Client: I want to learn what a nanobody needs in order to hold the methionine ABC transporter ATP-binding protein from Streptomyces curacoi. The chain may be only one domain of it.
Target: MLRAHPLLLRELVERCETLRRRLASGGGAETRRQLEDVTYTLCVVTGTRQLDTALCGARQQLADAMTREQPLHR
Starting nanobody: QVQLQESGGGLVQAGGSLRLSCAASGSFPDIVLMGWYRQAPGKLRELVAAILRKGTTIYADSVKGRFTISRDNAKNTVYLQMNSLKAEDTAVYYCNAIGKRGEGGPDYWGQGTQVTVSS

Folding the sequences together gives this model.
């Protein structure tokens, strides 16, 4: 069930993936802080407790919302 | 239960500025984000901006560079500074908060404030 606007979910997922890459490459305290901020938010809005599960669920919810929000031309 | 109180809407000329405020009160859940959405007549409600618990900001592409979301030291009030307003910004603006109470966190919505941009 989608709890957040699709743009919010997309931004959270993209920011999370980017920050994870930066941290693995030696990112500093600011990178860690932002990753914690985004990870926590993503888990709350997807109703999950693990980042990988939250990312998978967010991508599915985003895909479902995009399908529902597309104009249905009759 | 959180109550959201919006203020600052109104009528403004194109190119002008407005500042919206949203204060959260009532029960004190752990709020993980606050943000602004808008809805024009006949259109879907869309995200405008959000600010996360530790200050990370998110903006819709249509408002980047013109709108700024910020939060005061109390962290229960967010502001939306809207500059270089255009007719397409005309909408009801809604404050939103997502808290961590219970599994999945609850959503809270304000009643909305009208922003009208005239040519």
């Amino acid at each position: 069930m989608l709890r957040a606007h699709p743009l919010l979910l997309r931004e959270l997922v993209e920011r999370c993936e980017t920050l994870r890459r930066r941290l693995a490459s030696g990112g500093g305290a600011e990178t860690r802080r932002q990753l914690e901020d985004v990870t926590y938010t993503l888990c709350v809005v997807t109703g999950t407790r693990q980042l990988d599960t939250a990312l998978c669920g967010a991508r599915q919810q985003l895909a479902d919302a995009m399908t529902r929000e597309q104009p249905l031309h009759r | 239960q959180v109550q959201l109180q919006e203020s600052g809407g109104g009528l403004v000329q194109a190119g002008g500025s407005l500042r919206l405020s949203c204060a959260a009160s009532g029960s004190f859940p752990d709020i993980v984000l606050m943000g602004w959405y808008r809805q024009a007549p006949g259109k879907l409600r869309e995200l405008v901006a959000a600010i996360l618990r530790k200050g990370t900001t998110i903006y819709a592409d249509s408002v980047k560079g013109r709108f700024t979301i910020s939060r005061d030291n109390a962290k229960n009030t967010v502001y939306l500074q809207m500059n270089s307003l255009k007719a397409e910004d005309t909408a009801v603006y809604y404050c939103n908060a997502i808290g961590k109470r219970g599994e999945g966190g609850p959503d809270y919505w304000g009643q909305g404030t009208q922003v009208t941009v005239s040519s």
Residues are numbered sequentially along each chain. How does the starting design sit?

Consultant: It lies mainly against target helices, in a modelled complex. In CDR2, Leu52 rests among target Leu12, Asp37, Val38 and Thr41, while residues 53 to 56 hydrogen-bond to Asp37 and Ile58 meets Glu11. CDR1 brings Val32 to target Tyr40 and Val44, and Leu33 to Leu8. In CDR3, Ile98 and Lys100 cover Val45 and Val44. Framework Tyr37 and Leu47 add contacts with His5, Leu7 and Leu8. Everything here, structures and outcomes alike, comes from a structure prediction model, not from measurement, and real binding may differ.

Client: Take L52W + R53E + K100R first. Two mutations are in CDR2 and one is in CDR3. What happens?

Consultant: Predicted binding is strongly reduced, so the parent sequence stays as it is. Leu52 sits in a largely nonpolar patch, Arg53 touches target Tyr40 and bonds through its backbone to Asp37, and Lys100 covers Val44. The model finds no reliable placement for the mutant, so its new contacts are unknown. One plausible factor is charge: Glu53 puts a negative side chain near the negative Asp37. The bulkier Trp52 may matter too, and the mutations aren't separated.

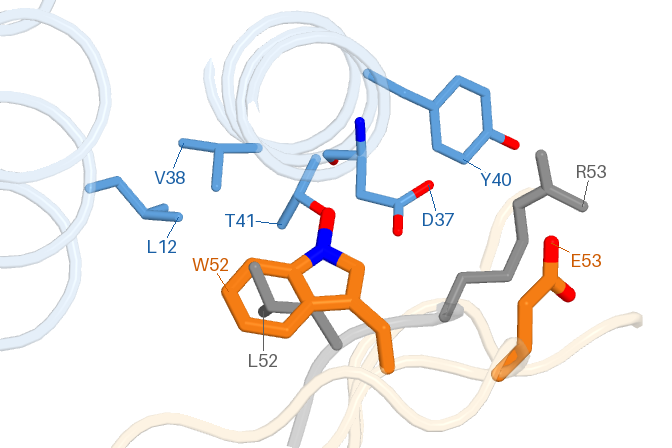
L52W and R53E near target Leu12, Asp37, Val38, Tyr40 and Thr41, with the old side chains gray, the new ones orange and the target residues blue. Throughout, dashed lines are the polar contacts of just the one model drawn; the text counts only contacts that most of the models share.

Client: Next, V32Y + R53F + G104D, one mutation in each CDR. Does the added aromatic surface matter?

Consultant: Predicted binding is essentially unchanged, and the parent sequence is kept. Phe53 lies against target Tyr40, Thr41 and Val44, but the backbone bond from position 53 to Asp37 is gone. Tyr32 has no lasting contact where Val32 met Tyr40 and Val44, and Asp104 only grazes Met1. The whole pose shifts. The aromatic contacts gained by Phe53 probably offset what is lost around it.

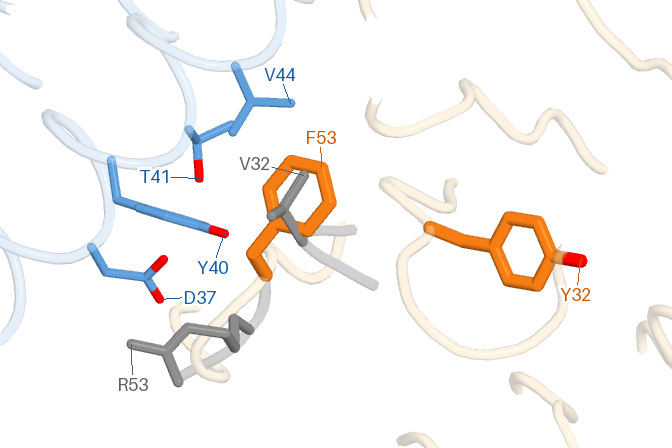
R53F and V32Y near target Asp37, Tyr40, Thr41 and Val44.

Client: Now R53K + G105A + D107E. The first is in CDR2 and the other two are in CDR3. How does this mutant compare?

Consultant: It scores above the parent sequence: predicted binding is improved, and all three mutations carry forward. Lys53 keeps the backbone bond to target Asp37 but loses the packing on Tyr40. Ala105 gives up Gly105's backbone bond to Arg3 and rests on Val44 instead. Glu107 makes only slight contact with Arg3, Ala4 and His5. The small nonpolar side chain of Ala105 may help by meeting a nonpolar valine, though the three mutations aren't tested apart.

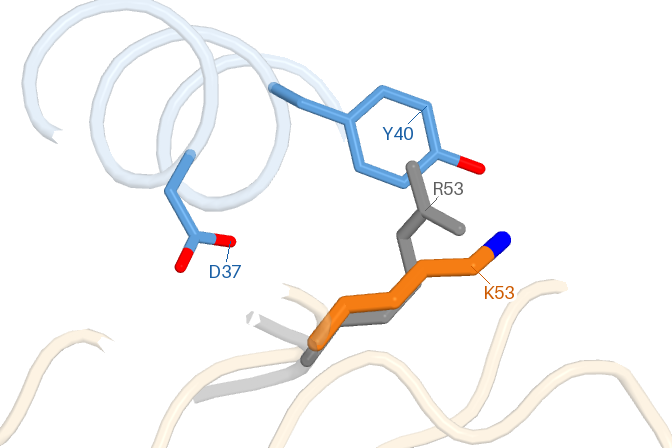
R53K near target Asp37 and Tyr40.

Client: On that new parent sequence, try L33M + L52Y + K54L, in CDR1 and CDR2.

Consultant: Predicted binding is reduced, so none of these is kept. Met33 still covers target Leu8. Tyr52 holds Leu12, Val38 and Thr41 but leaves Asp37. Lys54 has a salt bridge with Glu36, which Leu54 cannot form because it has no charge, although its backbone still bonds to Arg33 and Asp37. Losing that charge pair is a likely contributor, but the change at Leu52 comes with it.

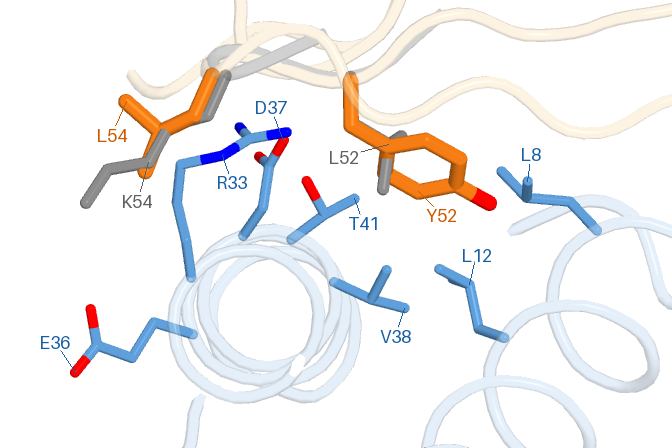
L52Y and K54L near target Leu8, Leu12, Arg33, Glu36, Asp37, Val38 and Thr41.

Client: What about K100D + R101V + G104R, all in CDR3? That reverses one charge, removes another and adds a third.

Consultant: Predicted binding is about the same, and the parent sequence stands. Asp100 remains against target Val44 and also hydrogen-bonds to Tyr40. Positions 101 and 104 have no steady contact with the target before or after. Asp100's new polar bond may make up for the lysine it replaces, while the other two sites seem to lie too far out to matter much.

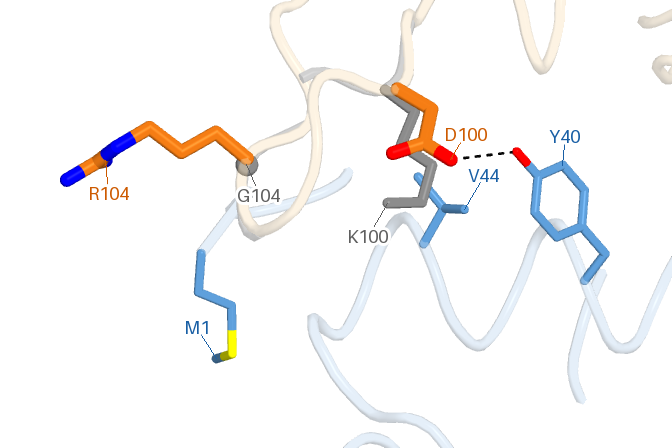
K100D and G104R near target Met1, Tyr40 and Val44.

Client: And L52A + K53F + I98K? Two are in CDR2, and the last is in CDR3.

Consultant: This mutant scores far below the parent sequence, which is retained. Leu52 fills the patch formed by target Leu12, Asp37, Val38 and Thr41, and Ile98 covers Val45. The model can't place the mutant with confidence. Ala52 is much smaller and Lys98 brings a charge to a nonpolar neighbor, so a loss of nonpolar contact is a reasonable inference. Which mutation weighs most is unresolved.

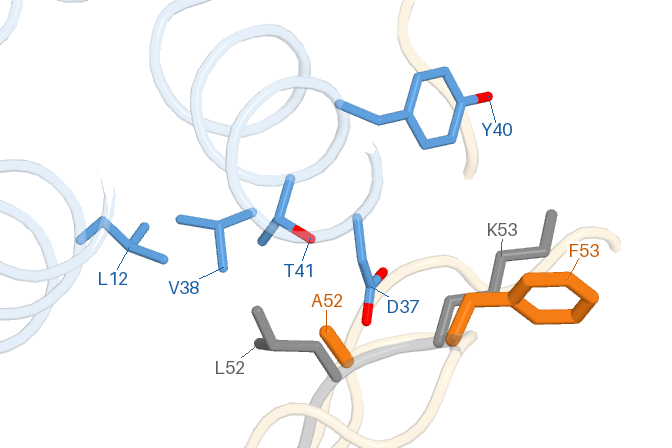
L52A and K53F near target Leu12, Asp37, Val38, Tyr40 and Thr41.

Client: Then I58L + G99T + G104R, with one mutation at the end of CDR2 and two in CDR3.

Consultant: Predicted binding is improved, and all three mutations join the parent sequence. Ile58 touches target Glu11 and Leu12; Leu58 keeps Leu12 and exchanges Glu11 for Arg15. Thr99 grazes Val44 just as Gly99 does, and Arg104 finds no steady partner. Leucine and isoleucine are equally greasy and similar in size, so these contacts don't clearly explain the gain.

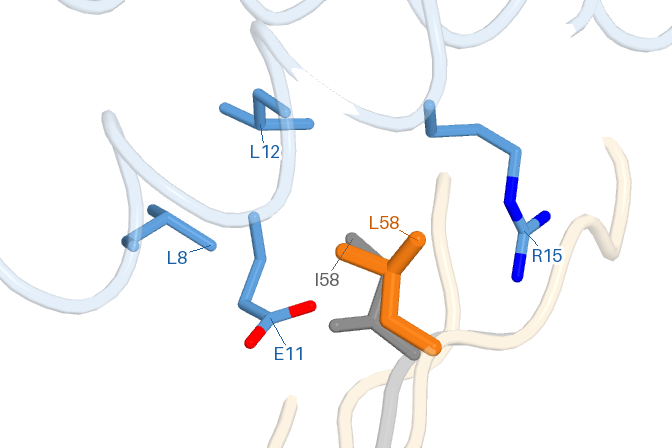
I58L near target Leu8, Glu11, Leu12 and Arg15.

Client: From there, K54R + K100D + P106Y. The first is in CDR2, the others in CDR3.

Consultant: Predicted binding is unchanged to within a small margin, and the parent sequence remains. Arg54 keeps the salt bridge with target Glu36 and the backbone bond to Asp37, and adds one to Arg33. Asp100 again rests on Val44 and bonds to Tyr40, while Tyr106 reaches nothing steadily. Arginine carries the same positive charge as lysine, which probably explains why position 54 accepts it.

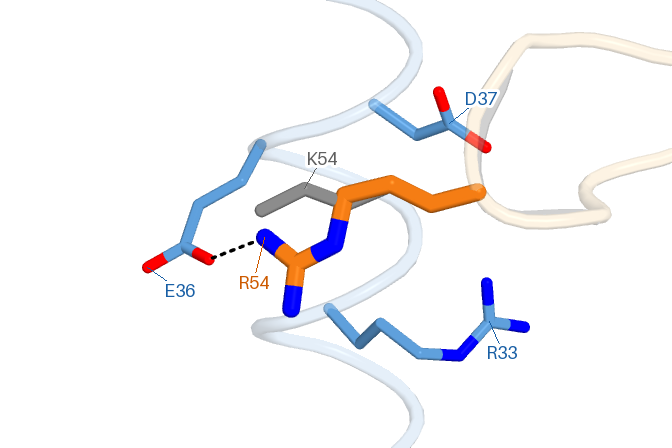
K54R near target Arg33, Glu36 and Asp37.

Client: Consider L58Y + K100M + E107H, spread over CDR2 and CDR3.

Consultant: Predicted binding is strongly reduced, and the parent sequence doesn't change. Leu58 rests on target Leu12 and Arg15, Lys100 on Val44, and Glu107 lightly touches Ala4 and His5. No trustworthy pose emerges for the mutant. Tyr58 is larger and more polar than leucine and may suit this site poorly, but the other two mutations could share the blame.

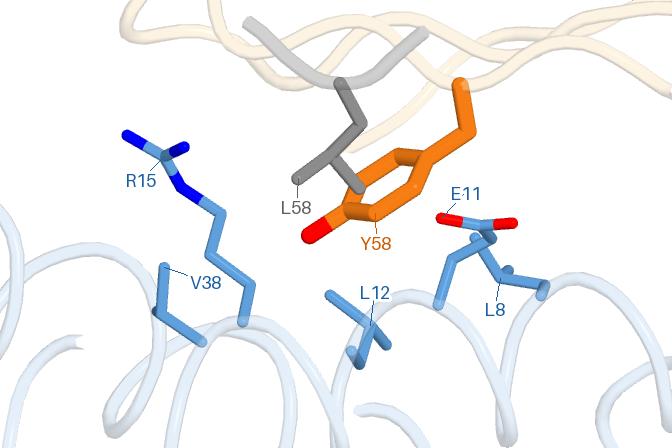
L58Y near target Leu8, Glu11, Leu12, Arg15 and Val38.

Client: How about L33Y + K53L + T56I, one in CDR1 and two in CDR2?

Consultant: It falls far below the parent sequence in predicted binding and is set aside. Tyr33 still covers target Leu8. Leu53 keeps Tyr40 but loses the backbone bond to Asp37. Thr56 hydrogen-bonds to Asp37 through both side chain and backbone; Ile56 keeps only the backbone bond, though it gains Val38. Lys54 also loses its salt bridge with Glu36. The nonpolar Ile56 side chain cannot replace threonine's hydrogen bond, a likely part of the drop.

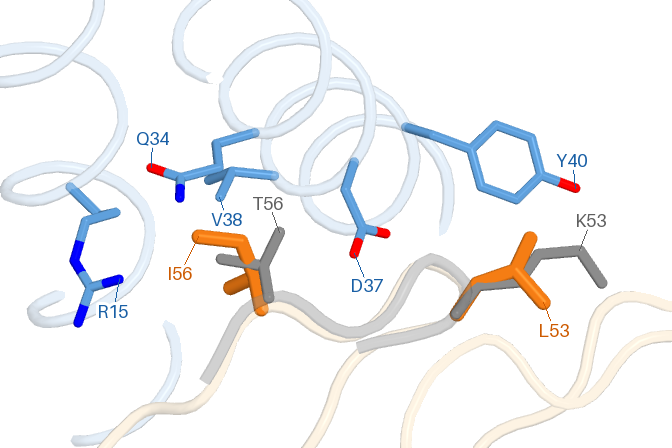
T56I and K53L near target Arg15, Gln34, Asp37, Val38 and Tyr40.

Client: Now K53R + T56P + L58G, all in CDR2.

Consultant: Predicted binding is much reduced, so the parent sequence holds. Lys53 and Thr56 both bond to target Asp37, and Leu58 covers Leu12 and Arg15. The mutant has no dependable pose. Proline stiffens the backbone and cannot offer threonine's side-chain hydrogen bond, while glycine has no side chain to cover Leu12. Either could contribute. Arg53 is the starting residue, so it is a less obvious suspect.

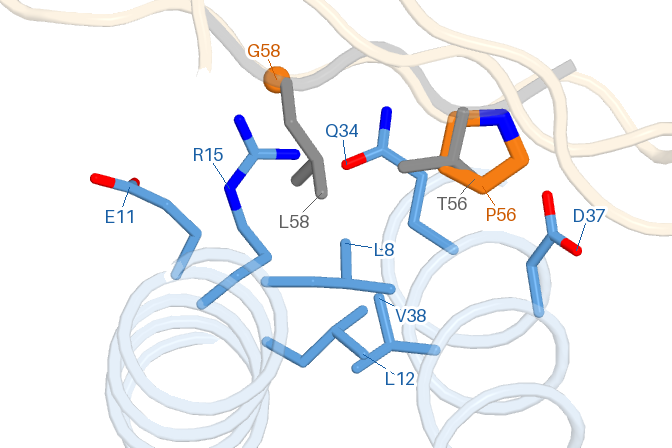
T56P and L58G, laid onto the earlier design's pose, near target Leu8, Glu11, Leu12, Arg15, Gln34, Asp37 and Val38.

Client: Take L52I + L58N + E107D, a subtle swap in CDR2, a polar one nearby and a shorter acid in CDR3.

Consultant: The mutant scores far below the parent sequence, which is kept. Leu52 touches target Asp37, Val38 and Thr41, and Leu58 covers Leu12 and Arg15. Again, the model commits to no placement. Asn58 is polar where leucine offers a greasy surface to Leu12, so poorer nonpolar contact is one likely cause. Ile52 is closer in character to leucine, but its share of the loss can't be isolated.

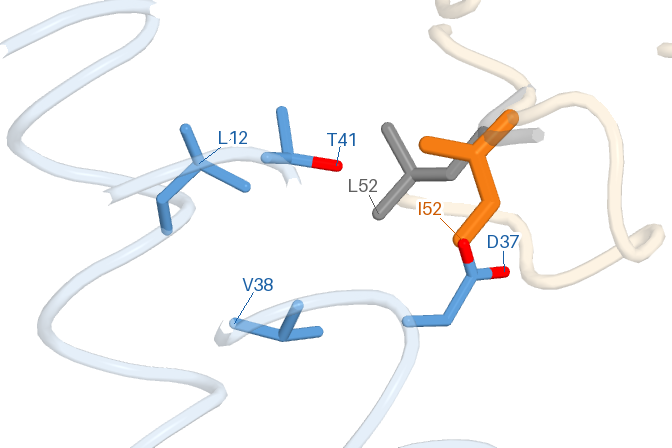
L52I, laid onto the earlier design's pose, near target Leu12, Asp37, Val38 and Thr41.

Client: What does L58I + T99I + A105V do, with one mutation in CDR2 and two in CDR3?

Consultant: Predicted binding stays about level, and the parent sequence is not replaced. Ile58 returns to target Glu11 and Leu12 and leaves Arg15. Ile99 loses the faint touch on Val44, while Val105 keeps Val44 and adds Leu2. All three new side chains are nonpolar, and position 58 keeps its contact with Leu12, which may be why little changes.

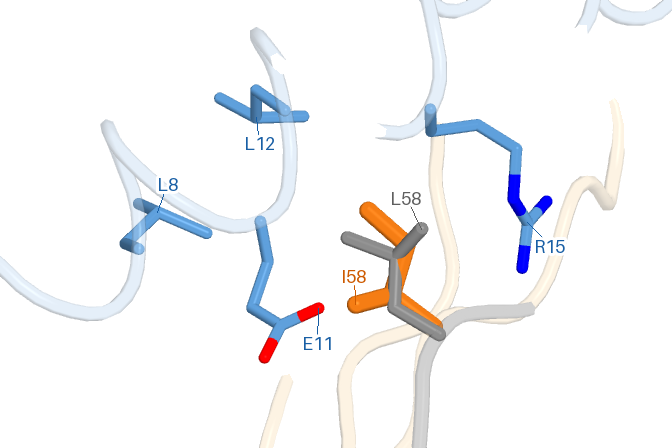
L58I near target Leu8, Glu11, Leu12 and Arg15.

Client: And T57E + E103D + E107P, one in CDR2 and two in CDR3?

Consultant: Predicted binding is reduced, and the parent sequence survives. Glu57 keeps the backbone bond to target Arg15. Glu103 forms a salt bridge with Arg49, in a loop, whereas Asp103 loses it and sits on Gly47. Pro107 trades slight contact with Ala4 and His5 for a graze of Leu2. Aspartate has the same charge as glutamate but is shorter, so it may not reach Arg49. The other two mutations leave that unproven.

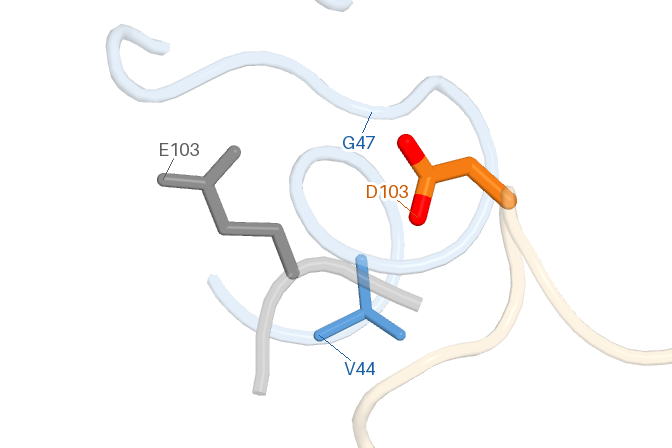
E103D near target Val44 and Gly47, with the old binder laid onto the new pose.

Client: Then L52Q + L58D + T99L, which makes two CDR2 leucines polar or charged and adds one leucine in CDR3.

Consultant: Predicted binding is strongly reduced, leaving the parent sequence in place. Leu52 lies on target Asp37, Val38 and Thr41, Leu58 on Leu12 and Arg15, and Thr99 barely reaches Val44. The mutant yields no convincing pose. Gln52 and Asp58 are both poor partners for nonpolar neighbors such as Val38 and Leu12, which probably hurts, but their effects aren't separated.

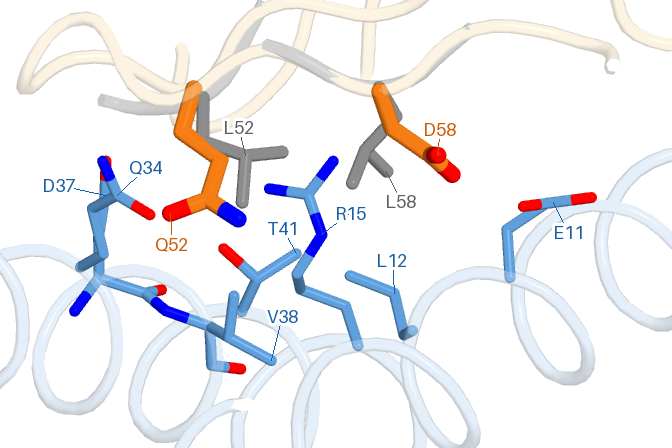
L58D and L52Q, laid onto the earlier design's pose, near target Glu11, Leu12, Arg15, Gln34, Asp37, Val38 and Thr41.

Client: Next, T56Q + Y59Q + K100I, two in CDR2 and one in CDR3.

Consultant: Predicted binding is far lower, and the parent sequence is unchanged. Gln56 drops both of Thr56's hydrogen bonds to target Asp37. Its side chain bonds instead to Arg15 and to the backbone of Gln34, and the backbone bond from Gly55 to Asp37 disappears too. Gln59 still only brushes Glu11, and Ile100 stays on Val44. Gln56 is longer than threonine, and its new bonds may not repay the loss at Asp37.

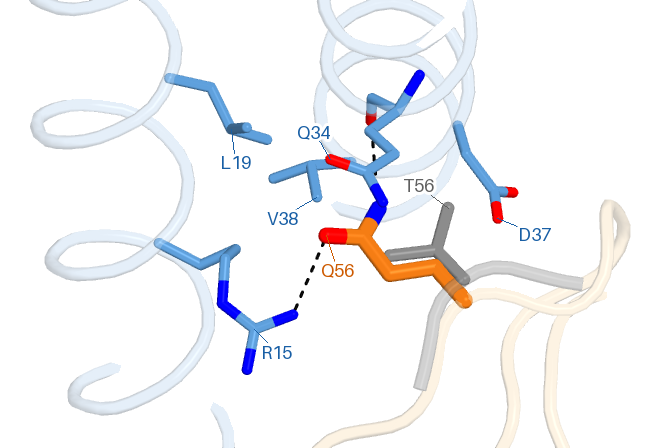
T56Q near target Arg15, Leu19, Gln34, Asp37 and Val38.

Client: Try K53Y + T56D + L58F, all in CDR2.

Consultant: This one lands far below the parent sequence in predicted binding and isn't carried forward. Tyr53 stays on target Tyr40 but loses the backbone bond to Asp37. Asp56 gains a salt bridge with Arg33 yet crowds Glu30 and Asp37, which are also negative. Phe58 touches Glu11, Leu12 and Arg15, more than Leu58 does. Repulsion between like charges around Asp56 is a likely cost, and the extra contacts of Phe58 don't rescue the mutant.

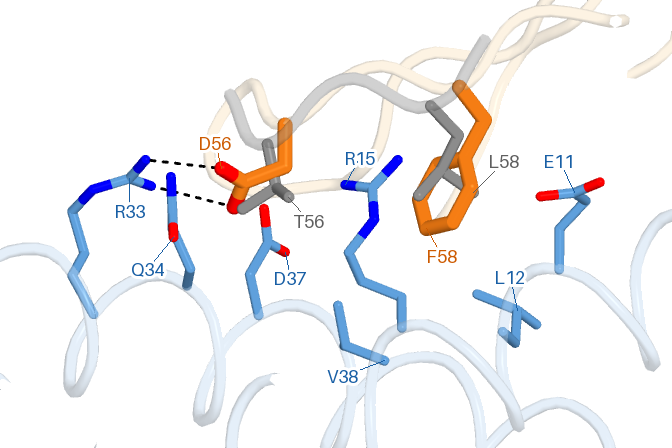
T56D and L58F near target Glu11, Leu12, Arg15, Arg33, Gln34, Asp37 and Val38.

Client: What of V32I + L58S + K100S, one mutation per CDR?

Consultant: Predicted binding is strongly reduced, and the parent sequence stays. Ile32 keeps target Tyr40 and Val44 but loses Thr41. Ser58 hydrogen-bonds to Glu11 and abandons Leu12 and Arg15. Ser100 only skims Tyr40 and Val44, and Lys54 loses its salt bridge with Glu36. Serine is small and polar, so nonpolar cover over Leu12 probably suffers, though three sites change together.

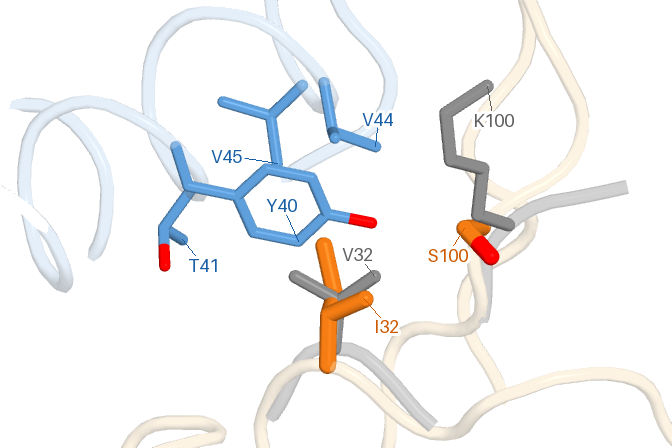
V32I and K100S near target Tyr40, Thr41, Val44 and Val45.

Client: And L52F + T57D + L58I, all in CDR2?

Consultant: Predicted binding is reduced, though less severely than in the previous mutant, and the parent sequence remains. Phe52 gains target Leu12 and keeps Val38 and Thr41 but leaves Asp37. Asp57 loses the backbone bond to Arg15, and Ile58 touches only Arg15. The salt bridge between Lys54 and Glu36 also goes. Losing that charge pair may contribute, but the contacts don't show which mutation starts the decline.

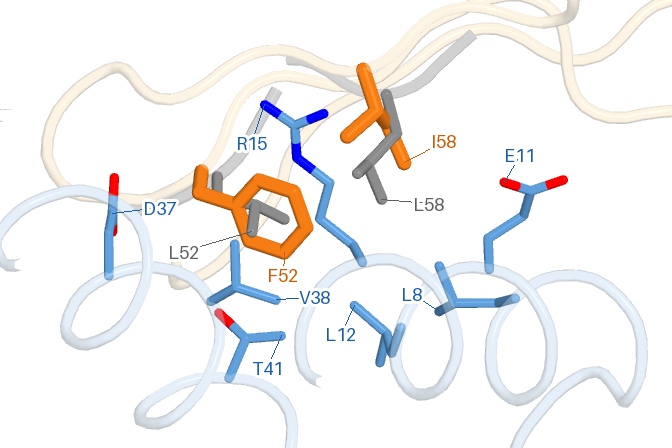
L52F and L58I near target Leu8, Glu11, Leu12, Arg15, Asp37, Val38 and Thr41.

Client: So which sequence is best overall?

Consultant: The one carrying R53K + I58L + G99T + G104R + G105A + D107E. It is predicted to bind better than the starting design, with moderate confidence in the modelled interface.
Best design: QVQLQESGGGLVQAGGSLRLSCAASGSFPDIVLMGWYRQAPGKLRELVAAILKKGTTLYADSVKGRFTISRDNAKNTVYLQMNSLKAEDTAVYYCNAITKRGERAPEYWGQGTQVTVSS

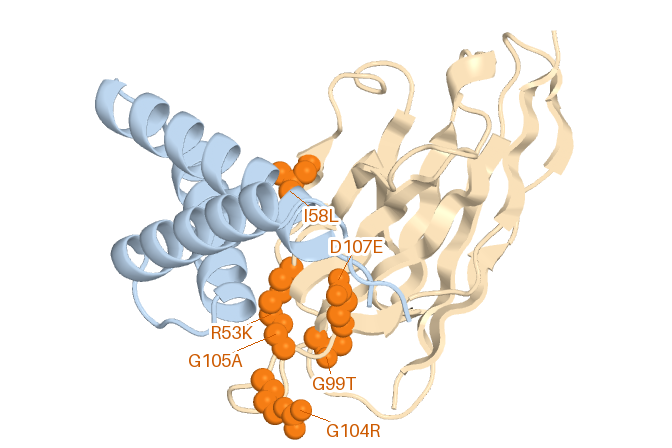
The whole final complex, with the target pale blue, the binder pale orange and the side chains that differ from the start shown as orange spheres.

Client: What, then, does this target want from a binder?

Consultant: The predictions favor a CDR2 that combines greasy contacts with hydrogen bonds and a positive charge. At position 52, keep leucine against target Val38 and Thr41: Trp, Ala, Ile and Gln all appear in strongly reduced mutants, and Tyr and Phe in reduced ones, always alongside other mutations. At position 58, favor leucine or isoleucine near Leu12. Mutants with Tyr, Phe, Gly, Asn, Asp or Ser there all fare far worse, again in combination.

Keep Thr56, which bonds to target Asp37 through side chain and backbone; every mutant that replaces it drops sharply. Position 54 favors a positive side chain facing Glu36, either lysine or arginine. Lysine at 53 belongs to the best design, but the evidence there is mixed: Phe53 is neutral in one mutant and part of a large loss in another. An acid at 57 brings no predicted benefit in either mutant that has one.

Elsewhere, Val32 and Leu33 cover Tyr40, Val44 and Leu8, and no replacement tried there improves predicted binding. In CDR3, Ile98 suits Val45, a small nonpolar residue at 105 suits Val44, and Glu103 is worth keeping opposite Arg49. Position 100 is more forgiving, since aspartate is tolerated twice. Avoid polar or charged side chains over Leu12 and Val38, and avoid negative charge beside Asp37. Because the mutations come in groups, treat each of these as a leaning of the model until single mutants, and then experiments, test it.